Side-chain substitutions in a nanobody directed at a DUF4367 domain-containing protein

Target, a DUF4367 domain-containing protein from Bacillota: MGTYVEKPSLKVDWEQYADHATNDSMVKRGINQEMVDSYVANGKALSQGNGKYAFVSRDGVAVVTSNGKLVTTWSSANFDANMLEIVDKLFGKGK

Starting nanobody, numbered sequentially rather than by an antibody scheme: DVQLQASGGGSVQAGGSLRLSCVASQNISDMDYMGWYRQVPGSQRERVALIFFTFALYAGSVEGRFTISRDNAKNSIYLQMNNLKPEDSAVYYCRAQAGGNYWGQGTQVTVSS

A model of the two together, with the target as the first chain:
């Protein structure tokens, strides 16, 4: 059983919060800002109750604060078995 | 470097309840996910429950009887175990995923008929 929140109109604020170290780290992992924005736009939102949200999509996860700060992100290439099961439960298995 | 301490195990009769606690040395809101696993001697460790933000997963054998929860202020997760059965007897381990895998010490749960 999962608990969804109403999807907030939340975006990463790349102008305010992104820095060179964050962008360099993402690029080394093969993740760019467009991919993160896609995770947020297309993902299902899960809350932690601290103003922090996980946007979970089949292609990746972005964890974002209510102020638009990216906390962490990872692509589906790095999903472990638990993350794959979480995604399957949230979206249903394909076919 | 996340250190986890599990507690709350003990002996109960079938039908009874226990509540396991796991305290983390770091802020649990910074973990990717946390969970409870259990193991009987001679068997593989099995996932019992996992919590990811507000989303929880349960093993089918415990669904409806066990509830995982978190308390960010106490840096803890819990496993409320109701209607316990002898099959639930095991060593229970707390786990955190946070850039790496971290395991607590086990806590023994023994359910007698």

All structures and effects on binding described here were computed, and none was measured.

1. L50R+F52H, made in CDR2 of the starting nanobody, was predicted to be strongly deleterious. Binder F52 had rested against a nonpolar patch formed by target L46, A54, V56, M83 and I86, with binder L50 alongside at target N82 and I86. The variant could not be placed reliably, perhaps because charged and polar groups are costly to bury on such a surface. The starting design remained the current lead.

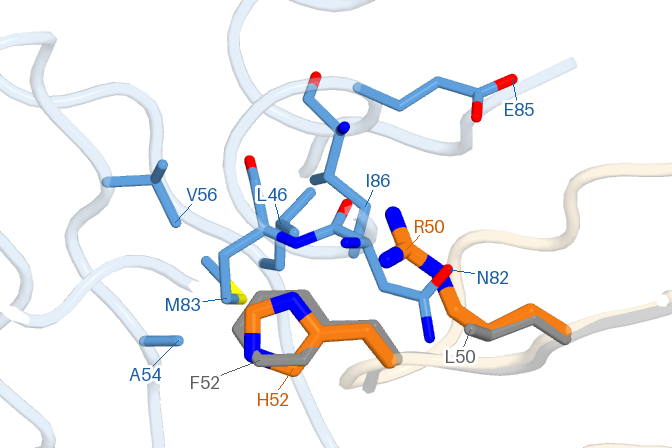
F52H and L50R, overlaid on the earlier pose near target L46, A54, V56, N82, M83 and I86, with old side chains gray, new ones orange and target residues blue. Dashes in these pictures mark polar contacts in a single prediction; a bond that most other predictions lack is treated as absent in the text.

2. With I28T+F53L, predicted affinity fell. Binder I28, in CDR1, had only grazed the target, whereas the F53 ring had spread across target L46, S47, Q48, K52, Y53, A54 and V63. Leucine reached only L46, Q48 and A54, and the neighboring binder T54 lost its backbone hydrogen bond to target S47. The broad aromatic face was probably the greater loss.

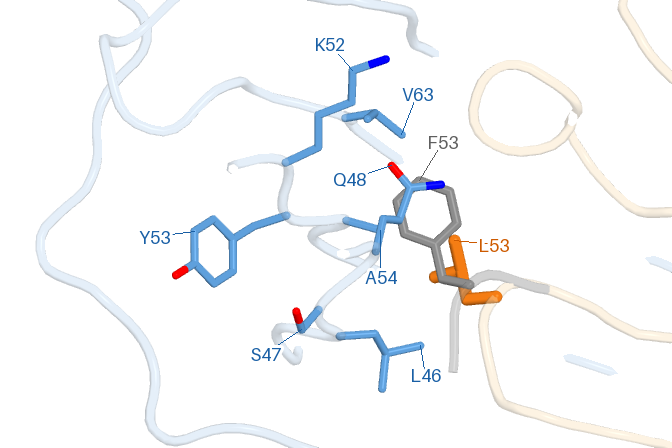
F53L beside target L46, S47, Q48, K52, Y53, A54 and V63.

3. F53I+F55N also ranked lower than the starting design. Isoleucine at 53 touched only target Q48 and A54. Binder F55 had lain against the target's N-terminus and its L46, I86, K89 and L90, but asparagine offered just a hydrogen bond to the target G2 backbone. The salt bridge from binder D30 to target K52 disappeared too. Both substitutions gave up nonpolar contact, so either could have been responsible.

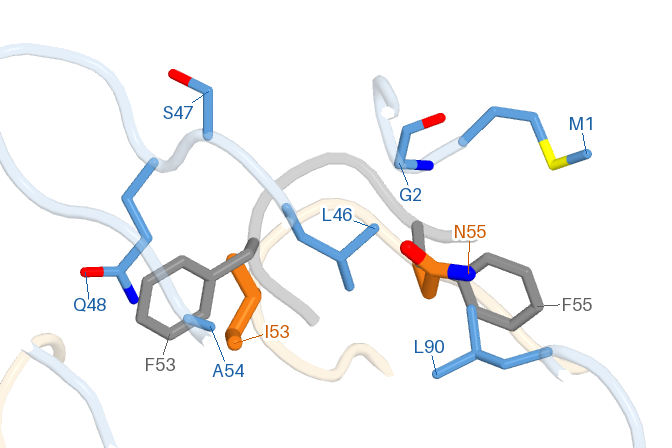
F53I and F55N with target M1, G2, L46, S47, Q48, A54 and L90.

4. D32Q+F55L was predicted to be beneficial and became the current lead. In CDR1, the longer, uncharged glutamine settled against target W74, which aspartate had scarcely reached. Leucine at 55 covered less than phenylalanine but kept target I86 and K89, and binder Q97 in CDR3 gained a hydrogen bond to target D80. Better contact with the tryptophan may have helped, although the two substitutions were not tested separately.

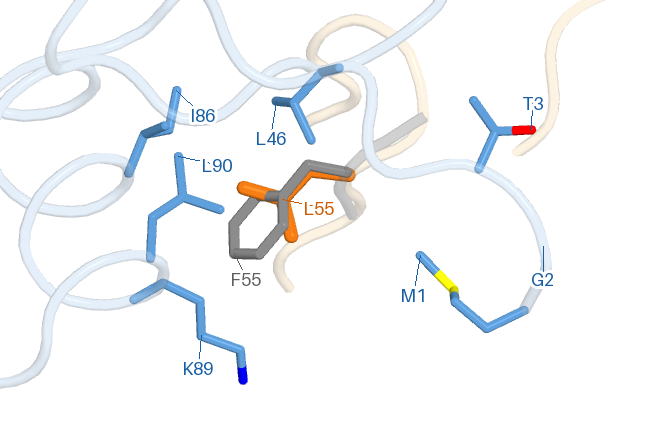
F55L near target L46, I86, K89, L90 and the N-terminal residues.

5. Predicted affinity rose again with S29T+T54D. Threonine at 29 kept the backbone hydrogen bonds to target Q48 and K52 and, with its extra methyl group, also leaned against Q48. Aspartate at 54 preserved the backbone pairing with target S47, added a hydrogen bond to that residue's backbone and touched target L46, as binder L55 now did. Together these changes plausibly tightened the hold on the target strand. This design, carrying D32Q+F55L as well, became the current lead.

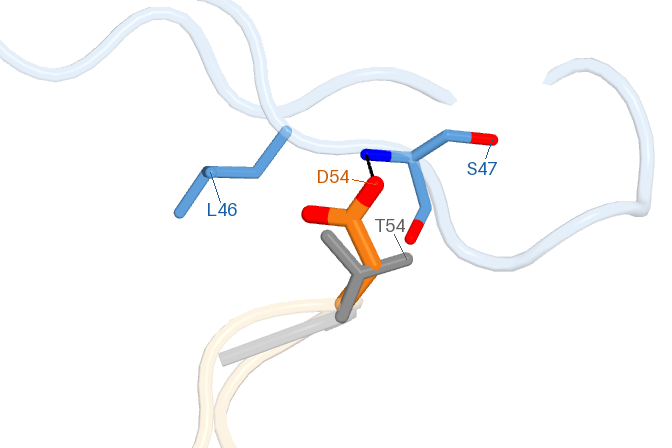
T54D next to target L46 and S47.

6. T29Q+Q32L ranked far lower than the current lead. Glutamine at 29 still touched target Q48 but lacked the backbone hydrogen bonds to Q48 and K52. Leucine at 32 reached target M83 as well as W74, while binder F52 lost W74 and binder N72 lost its hydrogen bond to the target Q48 backbone. The added nonpolar contact may have come at the cost of displacing neighboring residues.

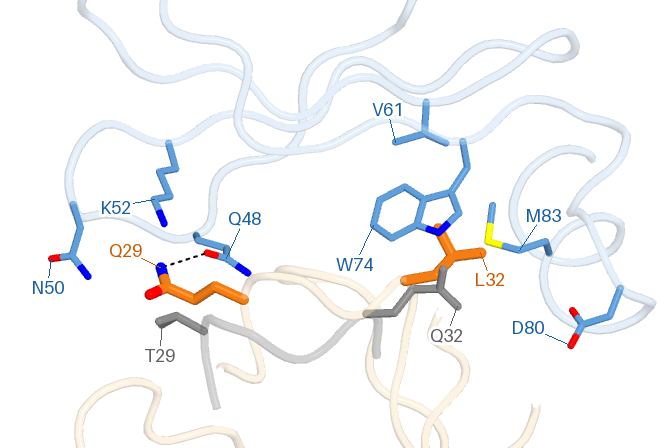
T29Q and Q32L among target Q48, K52, W74 and M83.

7. T29N+F53Y was predicted to be neutral and was not carried forward. Tyrosine met the same target residues as phenylalanine, suggesting that this site can accommodate a hydroxyl on the ring. Asparagine at 29 kept the contact with target Q48 and the backbone hydrogen bond to target K52, though not the one to Q48.

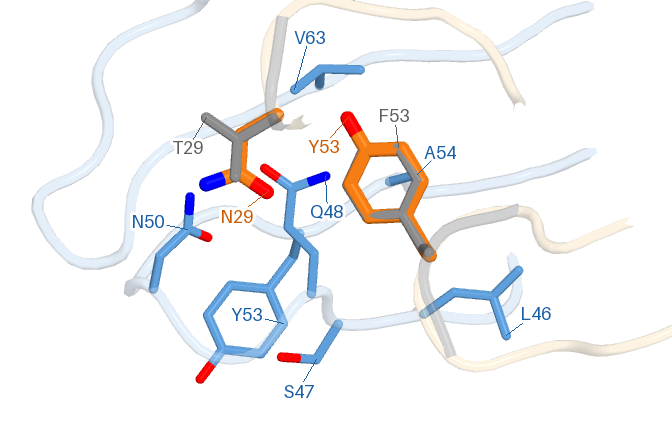
F53Y and T29N with target L46, S47, Q48, Y53, A54 and V63.

8. F52D+L57T brought a steep fall in predicted affinity. In the current lead, binder F52 occupied the nonpolar patch, which by now included target W74, and binder L57 lay along E85 and K89 of the target helix. No dependable binding geometry emerged for the variant. A short, charged aspartate in place of the central ring was the likelier cause, since it would neither fill the space nor find a charged partner.

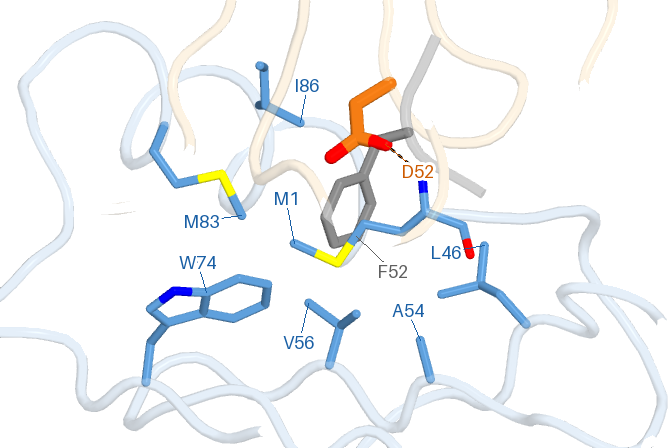
F52D amid target L46, A54, V56, W74, M83 and I86.

9. D54H+L55D was predicted to be highly deleterious. Histidine at 54 lost the hydrogen bonds to target S47 and met target T3 and Q48 instead. Aspartate at 55 made only glancing contacts where leucine had engaged target L46, I86 and K89. Binder L50 and F52 lost contacts too, suggesting that CDR2 had loosened once both its strand pairing and a nonpolar anchor were gone.

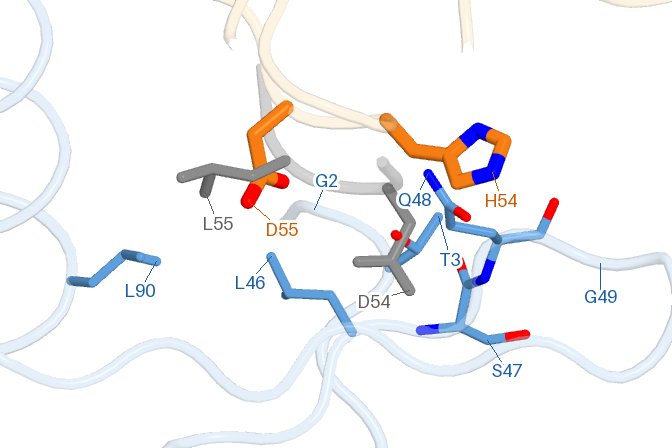
D54H and L55D near target T3, L46, S47, Q48 and L90.

10. T29L+L50R ranked well below the current lead. Leucine at 29 preserved the backbone hydrogen bonds and additionally touched target N50. Arginine at 50 formed a salt bridge with target E85 but gave up the contacts with target N82 and I86, while binder D30, Q32 and Y33 lost interactions with target K52, W74 and D80, respectively. An exposed ion pair was probably poor compensation for a close-fitting leucine.

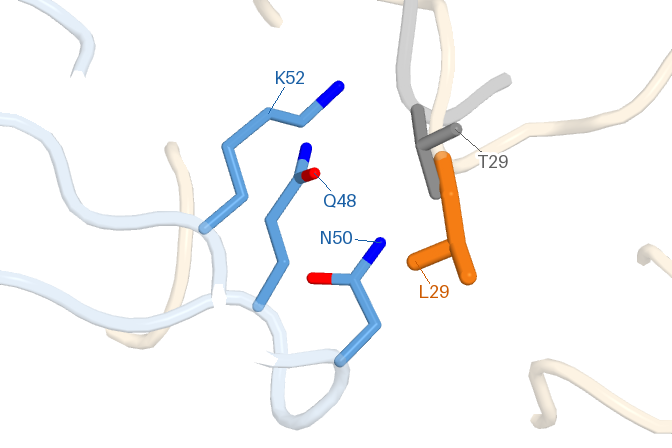
T29L beside target Q48, N50 and K52.

11. For L50P+D54H, predicted affinity fell sharply. Proline at 50 retained target N82 but not I86, and histidine at 54 left target L46 and S47 for G2. The whole nanobody shifted, separating binder T29 from target Q48 and K52. Proline may have distorted the start of CDR2, but histidine had also failed to pair with S47 in design 9, so both substitutions were suspect.

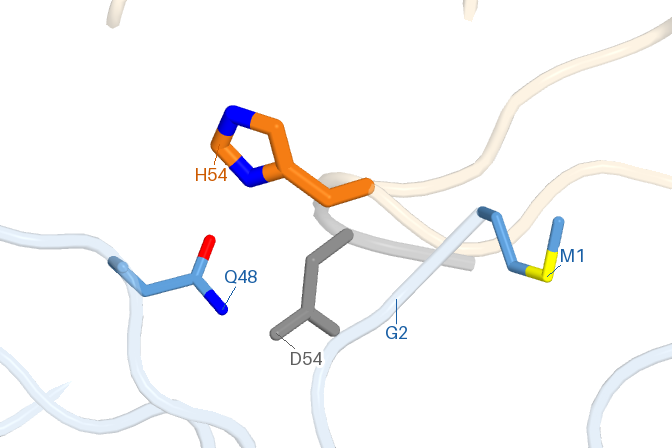
D54H near target M1, G2 and Q48, with the earlier binder overlaid on the new pose.

12. T29H+F52K was predicted to be severely deleterious. The position of the nanobody became too uncertain for new contacts to be assigned. Like histidine and aspartate before it, lysine at 52 would have brought a polar group to the patch around target L46, V56 and I86. This seemed the main difficulty, although the effect of histidine at 29 could not be separated from it.

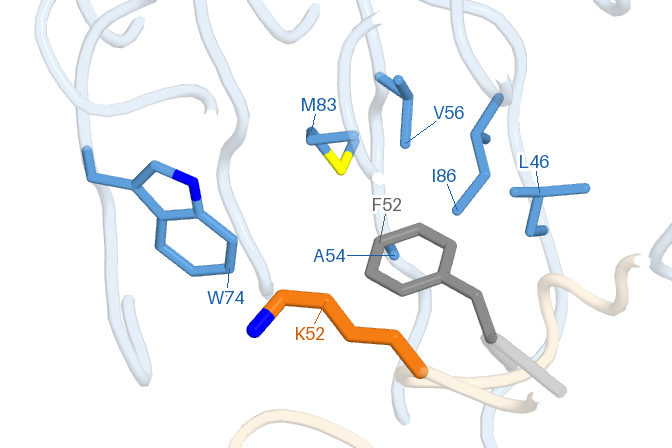
F52K among target L46, A54, V56, W74, M83 and I86.

13. L55F+L57N ranked lower than the current lead. Restoring phenylalanine at 55 added target L90 to the contacts leucine had made. Asparagine at 57 hydrogen-bonded to target E85 and K89, but no longer lay against E85. Hydrogen bonds to exposed side chains compete with water and may have been worth less than leucine's fit, or the larger ring at 55 may have been less suitable.

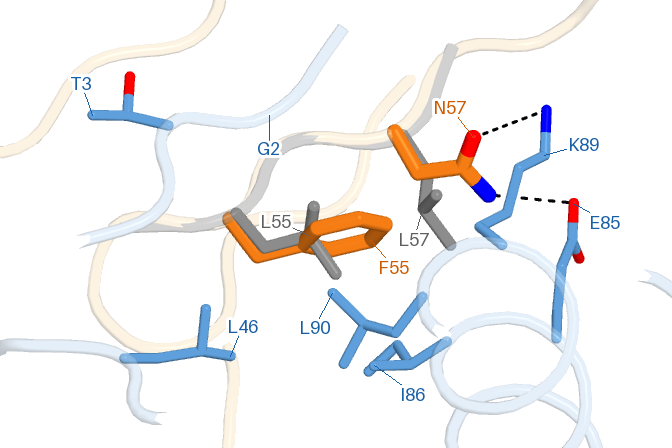
L55F and L57N with target L46, E85, I86, K89 and L90.

14. T29S+F53Y left predicted affinity essentially unchanged, and the current lead was kept. Serine at 29 retained the backbone hydrogen bonds but lost threonine's close contact with target Q48. Tyrosine again covered the phenylalanine site, this time also touching target K52. Taken with design 7, this suggested that small polar residues at 29 were largely interchangeable, at least alongside Y53.

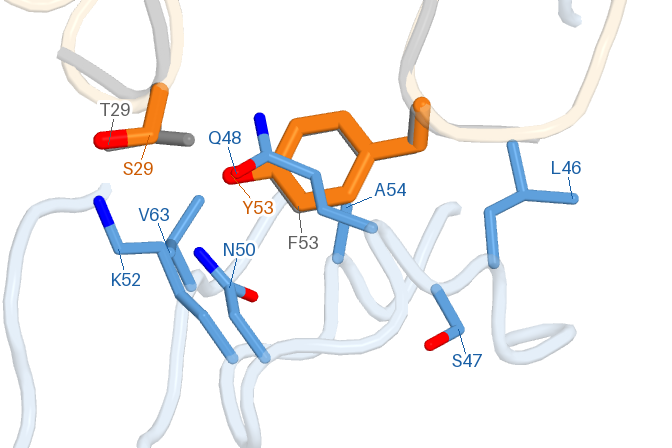
F53Y and T29S near target L46, S47, Q48, K52, A54 and V63.

15. A large fall in predicted affinity followed M31E+F52L. Binder residue 31 was marginal to the interface as either methionine or glutamate. Leucine at 52 kept target L46, M83 and I86 but no longer reached A54, V56 or W74. Nonpolar character alone therefore seemed insufficient here, and the size and flat shape of the ring probably mattered too.

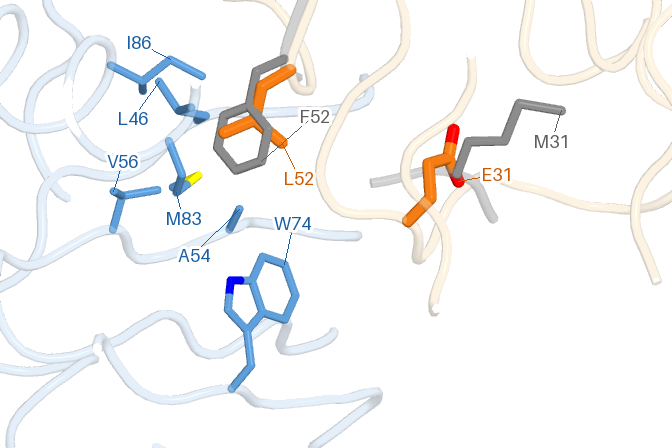
F52L and M31E with target L46, A54, V56, W74, M83 and I86.

16. L55M+L57R was predicted to be deleterious. Methionine kept the contacts of leucine 55 and extended to target G2 and L90. Arginine at 57 formed a salt bridge with target E85 but also brought its positive charge close to target K89. Repulsion may have offset the attraction, a difficulty that an uncharged leucine avoids on this mixed-charge surface.

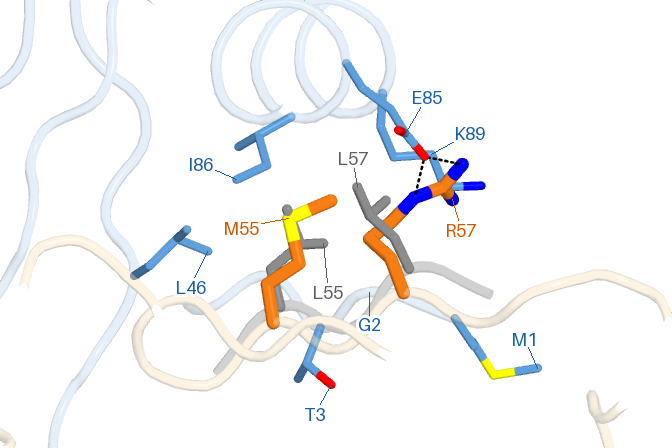
L55M and L57R beside target G2, L46, E85, I86 and K89.

17. I28Y+L55K ranked much lower than the current lead. Tyrosine at 28 found no lasting contact, and the adjacent binder T29 lost its hold on target Q48 and K52. Lysine at 55 gave up target L46 and I86 and touched only the like-charged K89. As with asparagine and aspartate, a polar side chain appeared ill suited to this position, though the disturbance in CDR1 may have contributed.

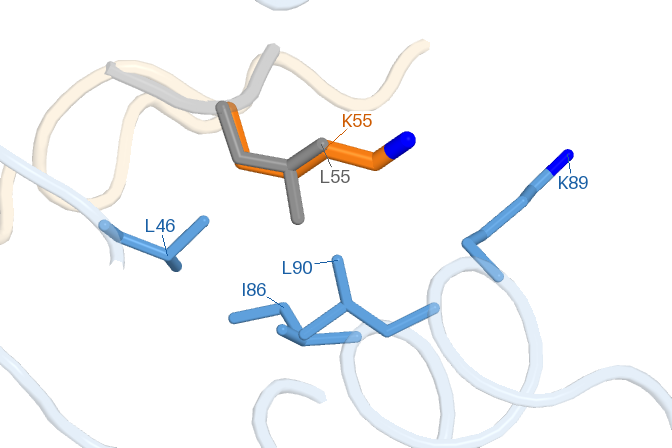
L55K near target L46, I86, K89 and L90.

18. With F52L+L57E, predicted affinity fell markedly. Leucine at 52 touched only target M83 and I86. Glutamate at 57 formed a salt bridge with target K89 but lost contact with E85, and binder T29 and D30 both lost their bonds to target K52. The resemblance to design 15 pointed to the missing ring at 52 as the principal cause.

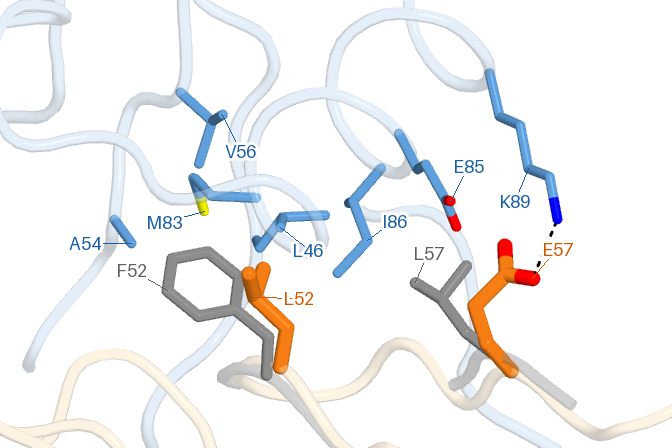
F52L and L57E among target L46, A54, V56, M83, E85, I86 and K89.

The best design overall was design 5, which carried S29T+D32Q+T54D+F55L. It ranked far higher than the starting nanobody, and its interface was predicted with confidence.

Final nanobody: DVQLQASGGGSVQAGGSLRLSCVASQNITDMQYMGWYRQVPGSQRERVALIFFDLALYAGSVEGRFTISRDNAKNSIYLQMNNLKPEDSAVYYCRAQAGGNYWGQGTQVTVSS

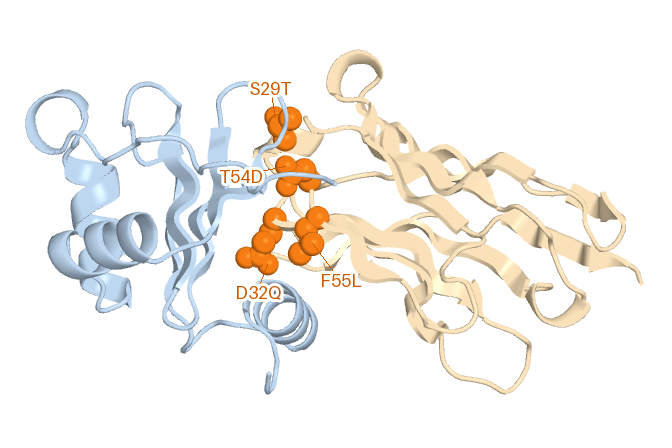
The final complex, with the target pale blue, the binder pale orange and the side chains that differ from the start as orange spheres.

The predictions favored a binder that used CDR2 to cover the nonpolar surface spanning the target's strands and helix. Phenylalanine suited binder position 52, against target L46, A54, V56, W74, M83 and I86, and either phenylalanine or tyrosine suited position 53, over target L46 to Q48, Y53, A54 and V63. Leucines at binder 50, 55 and 57 fitted along the helix from target N82 to K89, while aspartate at 54 supported backbone pairing with target S47.

Around this core, the predictions favored mostly polar residues: a small one at binder 29 beside target Q48 and K52, D30 opposite target K52, and glutamine at 32 against target W74. Binder Y33, Y37, R47 and Q97 supplied polar partners for target D80, N82 and E85. Because substitutions came in pairs, these individual preferences remained inferences.

The predictions disfavored designs that lost the ring at binder 52 or 53, placed polar or charged groups at 52 or 55, put arginine or proline at 50 or histidine at 54, or replaced leucine 57 with a polar residue. New salt bridges to the target helix did not rescue any design that had given up nonpolar contact.